# Nanobody edits at the interface with an L-arabinokinase-like protein

The target is an L-arabinokinase-like protein from Mesangiospermae, possibly a single domain of it.

Target sequence: MVGIEQKGDGVRKHRPLVFAYYVTGHGFGHATRVVEVVRHLINAGHIVHAVTGAPDFVFTSEIQSPRLFIRKYSETAVVPRDSILTTEVEWLKSIKADLVVSDVVPVACRAAADAGIRSVCVTNFR

Starting nanobody, numbered sequentially along the chain: QVQLQESGGGLVQAGGSLRLSCAASGSSLSDYIVGWYRQAPGKEREFVAGITLNDYTLYADSVKGRFTISRDNAKNTVYLQMNSLKPEDTAVYYCAVITRALSLEGIRKASSYNYWGQGTQVTVSS

All structures and outcomes here are computed predictions, untested by experiment.

## CDR3 and CDR1 around target residues 66–70

The first mutant, S103->N, replaces a CDR3 serine that only grazes the target's F69 and I70. By the model, it is less likely to bind, so the starting sequence remains the working design. Asparagine adds a faint contact with target D56, while the binder's Y56 loses its packing on target S94. The larger side chain may shift the binder slightly without gaining anything firm.

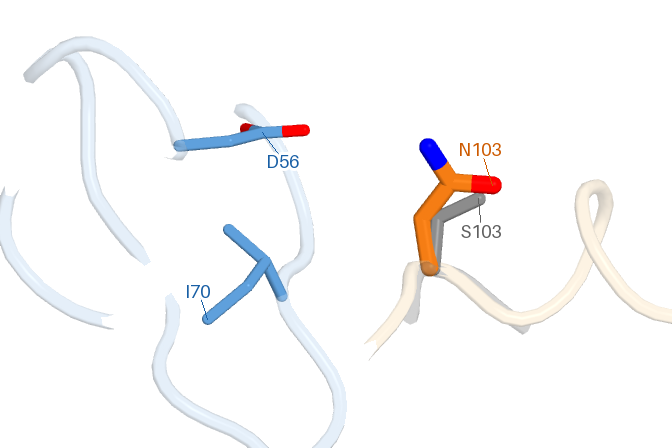
S103->N beside target D56 and I70, with the old side chain gray, the new one orange and target residues blue. The close-ups each come from a single predicted structure, whose polar contacts are dashed; the text counts only contacts that most of the models share.

In CDR1, D31->F alters an aspartate that forms a salt bridge with target R67. The predicted chance of binding falls sharply, and the edit is dropped. The model cannot place this mutant reliably. Phenylalanine removes the negative charge opposite the arginine and adds a bulky ring, and either could be responsible.

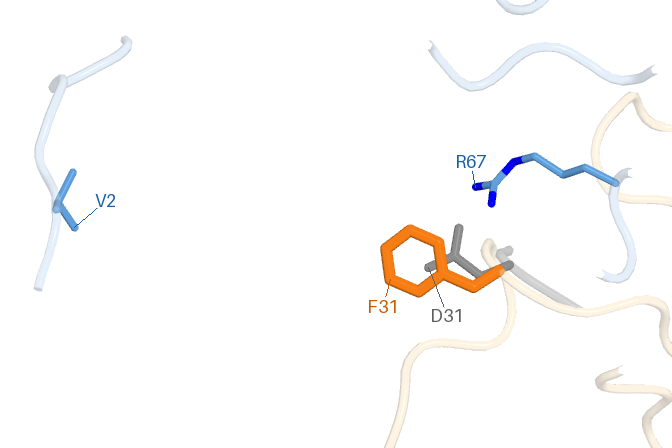
D31->F with target V2 and R67.

Also in CDR1, I33 rests against the target's P66 and F69, and I33->L exchanges it for its isomer. This mutant is far less likely to bind, by the model, and I33 stays. No dependable complex emerges. Since size and hydrophobicity are preserved, the fit against the two rings probably depends on isoleucine's particular shape.

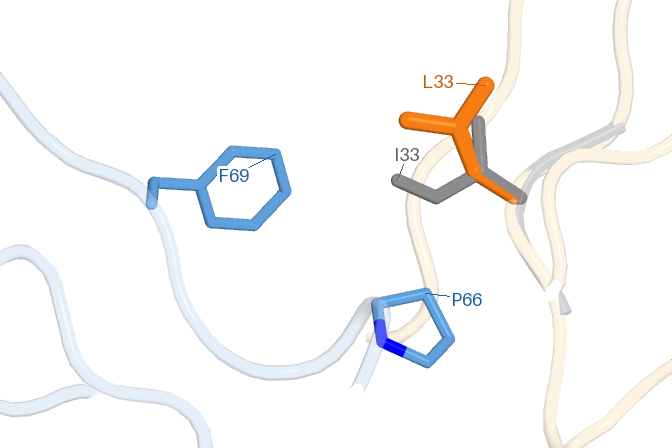
I33->L, laid onto the earlier design's pose, with target P66 and F69.

## CDR3 along the target's loop and strands

The binder's A101 packs against target L68 and shares a backbone hydrogen bond with target S65. With A101->I, the model finds binding much less likely, and alanine is retained. The mutant's placement is uncertain. Where the two main chains run this close, a large nonpolar side chain plausibly has too little room.

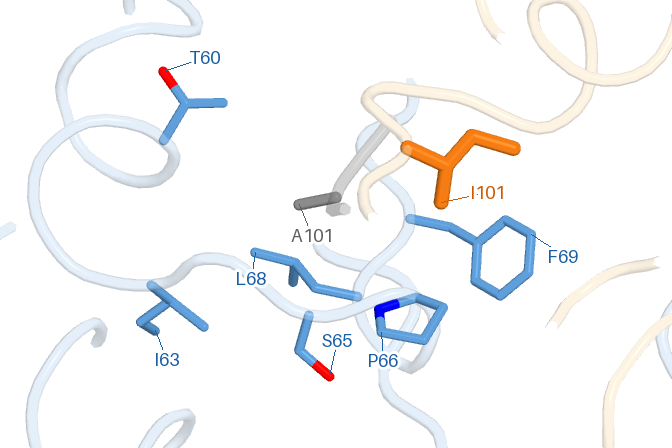
A101->I with target T60, I63, S65, P66, L68 and F69.

The edit L104->V shortens a CDR3 leucine that lies on target H49 and F69. Predicted binding becomes less likely, so the working design is unchanged. Valine keeps F69 but loses H49, and the binder's Y56 no longer packs on target I95. Leucine's length seems necessary to span this surface.

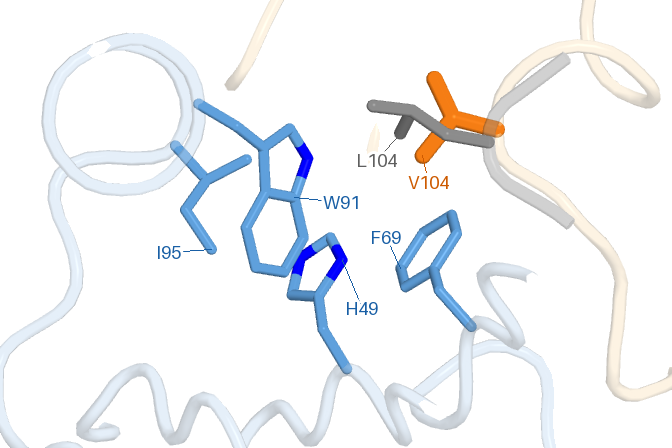
L104->V with target H49, F69, W91 and I95.

A101->Y puts an aromatic ring in place of the alanine that meets target S65 and L68. The model rates the mutant far less likely to bind, and it is set aside. Again there is no trustworthy pose. Tyrosine carries a hydroxyl, but its ring is probably too bulky to fit beside the target's backbone.

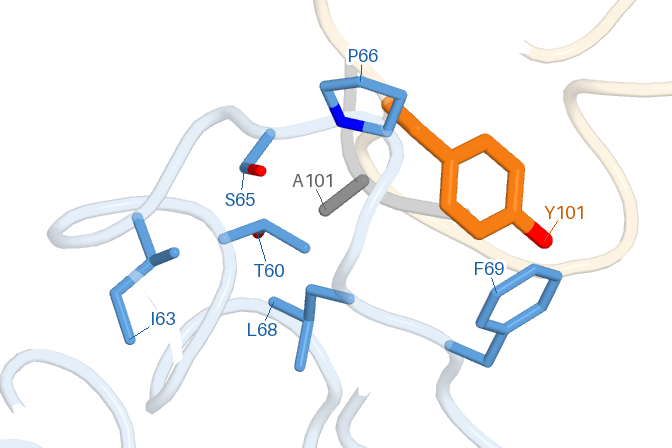
A101->Y with target T60, I63, S65, P66, L68 and F69.

## CDR3 beside target residues 64–66

T99->L changes a threonine that brushes the target's Q64, S65 and P66. This mutant is more likely to bind, by the model, and becomes the working design. Leucine touches the same residues just as lightly, so the contacts do not explain the gain. It may help support the conformation of CDR3.

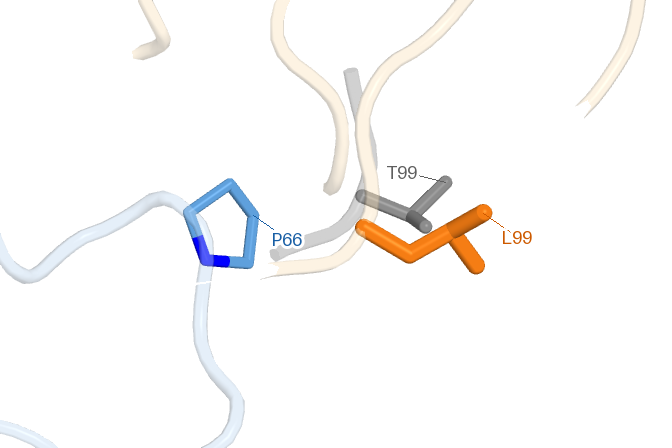
T99->L near target P66.

The neighboring R100 also skims target Q64, S65 and P66. After R100->T, the predicted likelihood of binding declines, and arginine is kept. Threonine stays faintly in touch with S65 and P66 but not Q64. Losing that reach, or introducing a branch next to the backbone, may account for the decline.

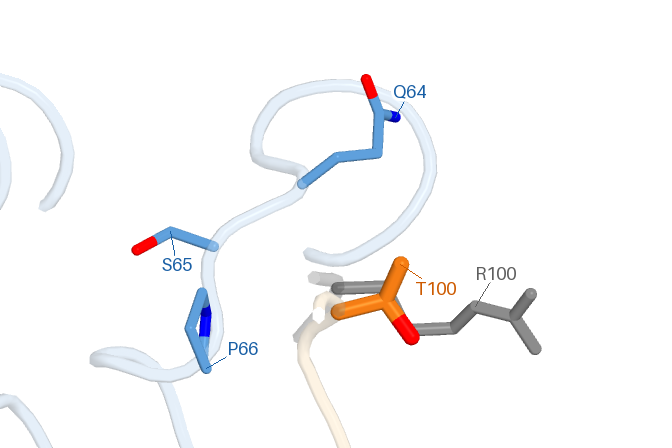
R100->T with target Q64, S65 and P66.

## The H49–F69 surface and the edge of CDR1

L104->T places a small polar residue where leucine covers target H49 and F69. Binding is much less likely in the model, and the edit is not adopted. The complex cannot be modelled with confidence. Threonine resembles valine in shape yet fares worse, which suggests that the site needs hydrophobicity as well as length, although the two edits are made in slightly different backgrounds.

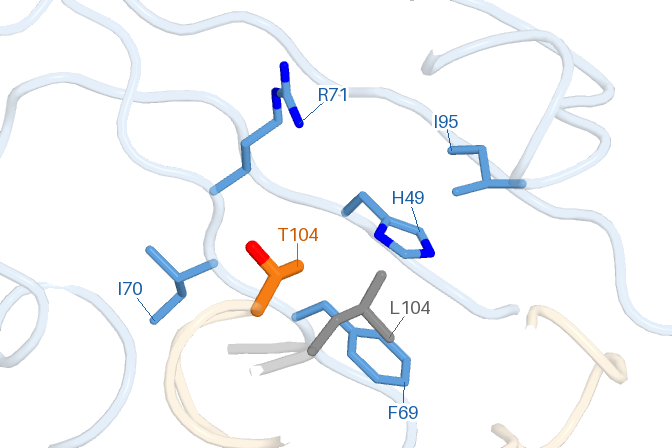
L104->T with target H49, F69, I70, R71 and I95.

Y32->L concerns a CDR1 tyrosine with no consistent target contact. The model judges this mutant less likely to bind, so Y32 remains. Leucine makes no lasting contact either, leaving no direct explanation. The tyrosine may help position its neighbors D31 and I33.

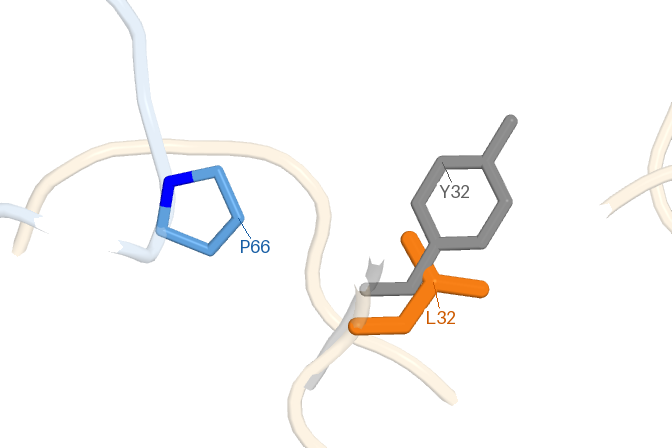
Y32->L near target P66.

With L104->S, serine takes over from the leucine on target H49 and F69. The predicted chance of binding drops steeply, and the working design keeps leucine. The model settles on no reliable arrangement. Short and polar, serine presumably leaves this ring-lined surface uncovered, in line with the threonine result.

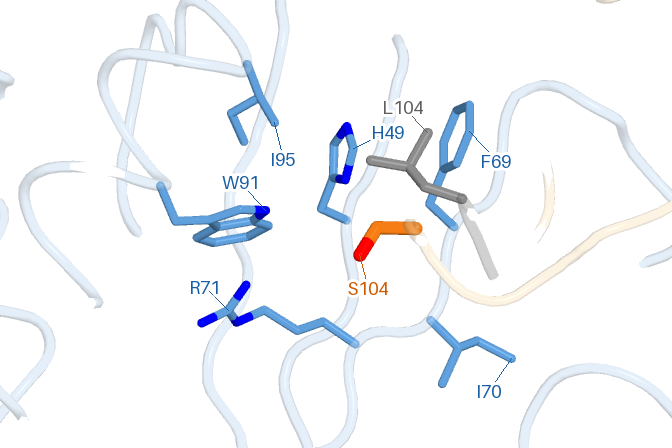
L104->S with target H49, F69, I70, R71, W91 and I95.

## The target's 63–67 loop and its flanks

A101->T edits the alanine that packs on target L68 and bonds through its backbone to S65. By the model, the mutant is more likely to bind, and it becomes the working design, carrying T99->L / A101->T. Threonine preserves the backbone bond and packs against target T60, Q64, L68 and I70. Its hydroxyl hydrogen-bonds to the backbone of target I63 and S65, while its own backbone bonds to Q64. Threonine is apparently small enough to fit where isoleucine and tyrosine are not, offering a methyl group to the nonpolar neighbors and a hydroxyl to the loop.

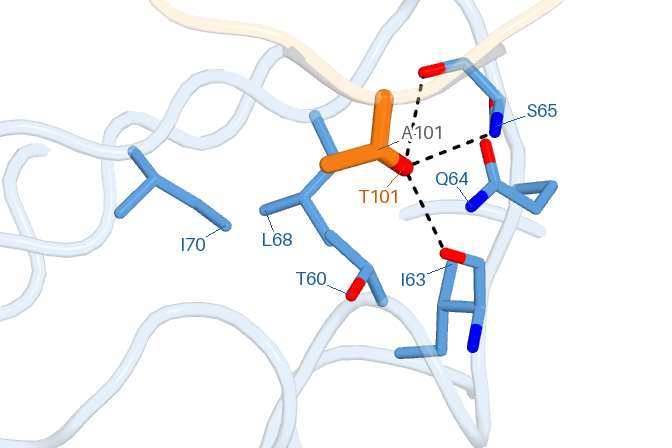
A101->T with target T60, I63, Q64, S65, L68 and I70.

I33->K introduces a positive charge in place of the isoleucine lying on target P66 and F69. The mutant is predicted to be far less likely to bind and is discarded. Its position on the target is unresolved. A long, charged side chain is probably ill suited to these nonpolar rings, and like leucine it lacks isoleucine's shape.

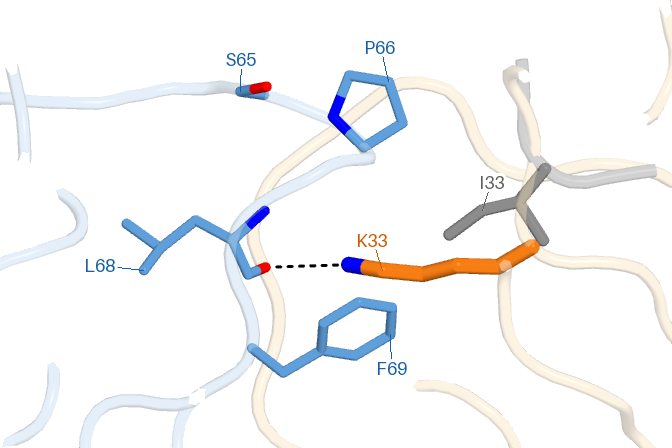
I33->K with target S65, P66, L68 and F69.

R100->K preserves the charge of the arginine that lightly touches target Q64, S65 and P66. The modelled likelihood of binding is about the same, and the working design retains R100. Lysine makes the same glancing contacts, so arginine's guanidinium group appears dispensable.

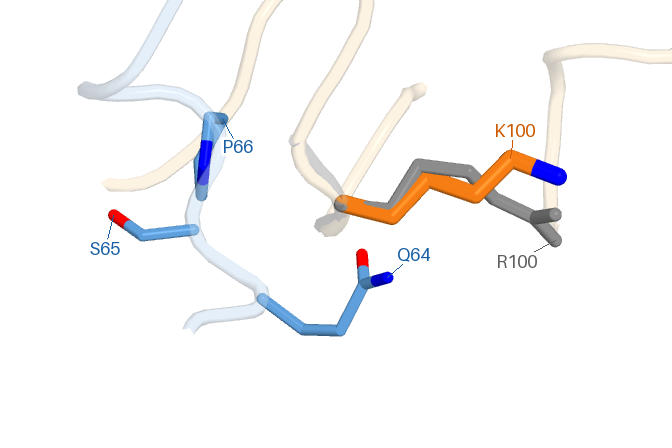
R100->K with target Q64, S65 and P66.

R100->N instead removes the charge from this loose contact with target Q64, S65 and P66. The model finds the mutant about as likely to bind, and arginine again stays. Asparagine packs against Q64 and hydrogen-bonds to it, with no net predicted benefit. Positive charge therefore seems unnecessary. Arginine, lysine and asparagine all reach Q64 and lack a branch next to the backbone, either of which could set them apart from threonine.

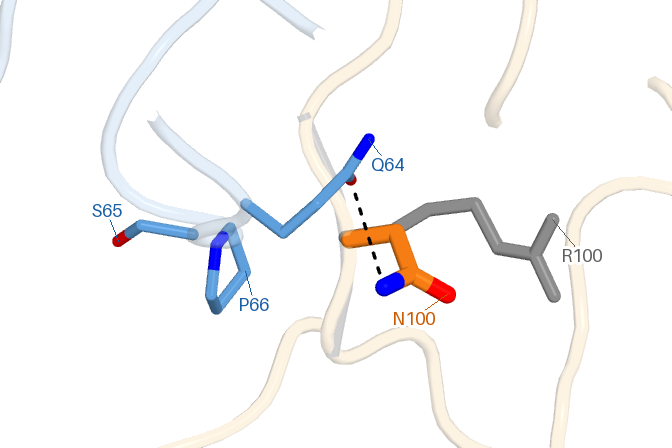
R100->N with target Q64, S65 and P66.

## CDR3 beside target F69 and I70

S103->R substitutes a long, charged residue for the serine that grazes target F69 and I70. Binding becomes much less likely, by the model, and S103 is retained. No credible pose is obtained. Together with the asparagine result, this suggests that larger side chains disturb the segment between the binder's L102 and L104, even with the acidic target D56 nearby.

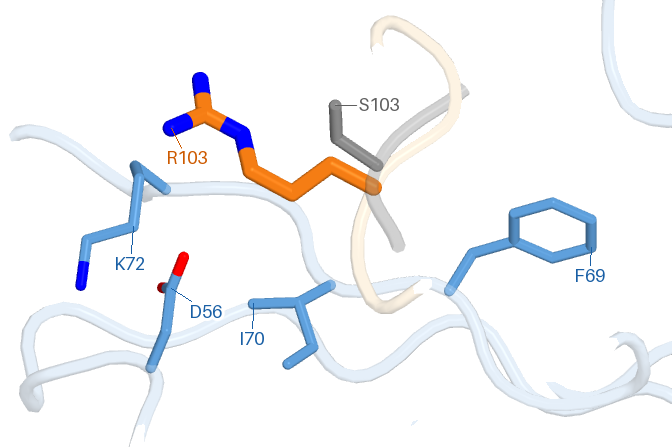
S103->R, laid onto the earlier design's pose, with target D56, F69, I70 and K72.

## What the target asks of a binder

The best design overall is T99->L / A101->T. By the model it is far more likely to bind than the starting nanobody, although its interface is predicted with only moderate confidence.

Final sequence: QVQLQESGGGLVQAGGSLRLSCAASGSSLSDYIVGWYRQAPGKEREFVAGITLNDYTLYADSVKGRFTISRDNAKNTVYLQMNSLKPEDTAVYYCAVILRTLSLEGIRKASSYNYWGQGTQVTVSS

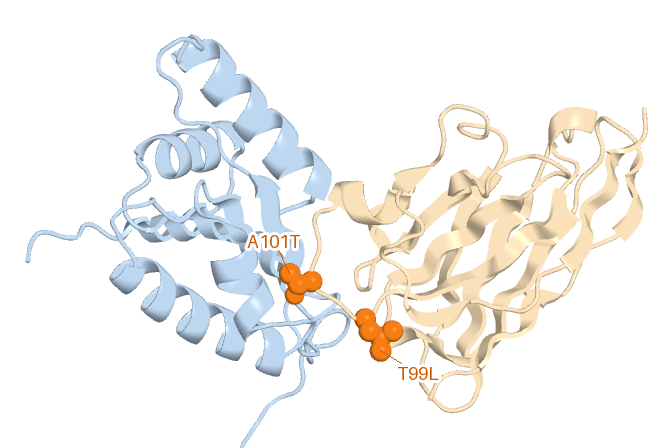
The whole final complex, with the target pale blue, the binder pale orange and the side chains that differ from the start as orange spheres.

The predictions favor a binder whose CDR3 runs along the target's backbone and whose side chains surround target F69. The binder's L102 forms backbone hydrogen bonds with target L68 and I70, and its I33, T52, L102 and L104 all pack on F69. In CDR2, L53 rests on target P66 and R67, N54 on I47, and Y56 on S94 and I95. L102 and the CDR2 residues are never edited, so their preferences are unknown.

Among the binder positions tested, the model favors a small hydroxyl-bearing threonine at 101, isoleucine at 33, a long hydrophobic leucine at 104 and a small serine at 103. It prefers leucine to threonine at 99 and tyrosine to leucine at 32, for reasons the contacts do not reveal. Aspartate is favored over phenylalanine at 31, though its salt bridge with target R67 is not among the final design's contacts. Position 100 accepts arginine, lysine or asparagine. The predictions argue against bulky side chains at 101 and 103, shorter or polar ones at 104, threonine at 100, and even a leucine in place of I33.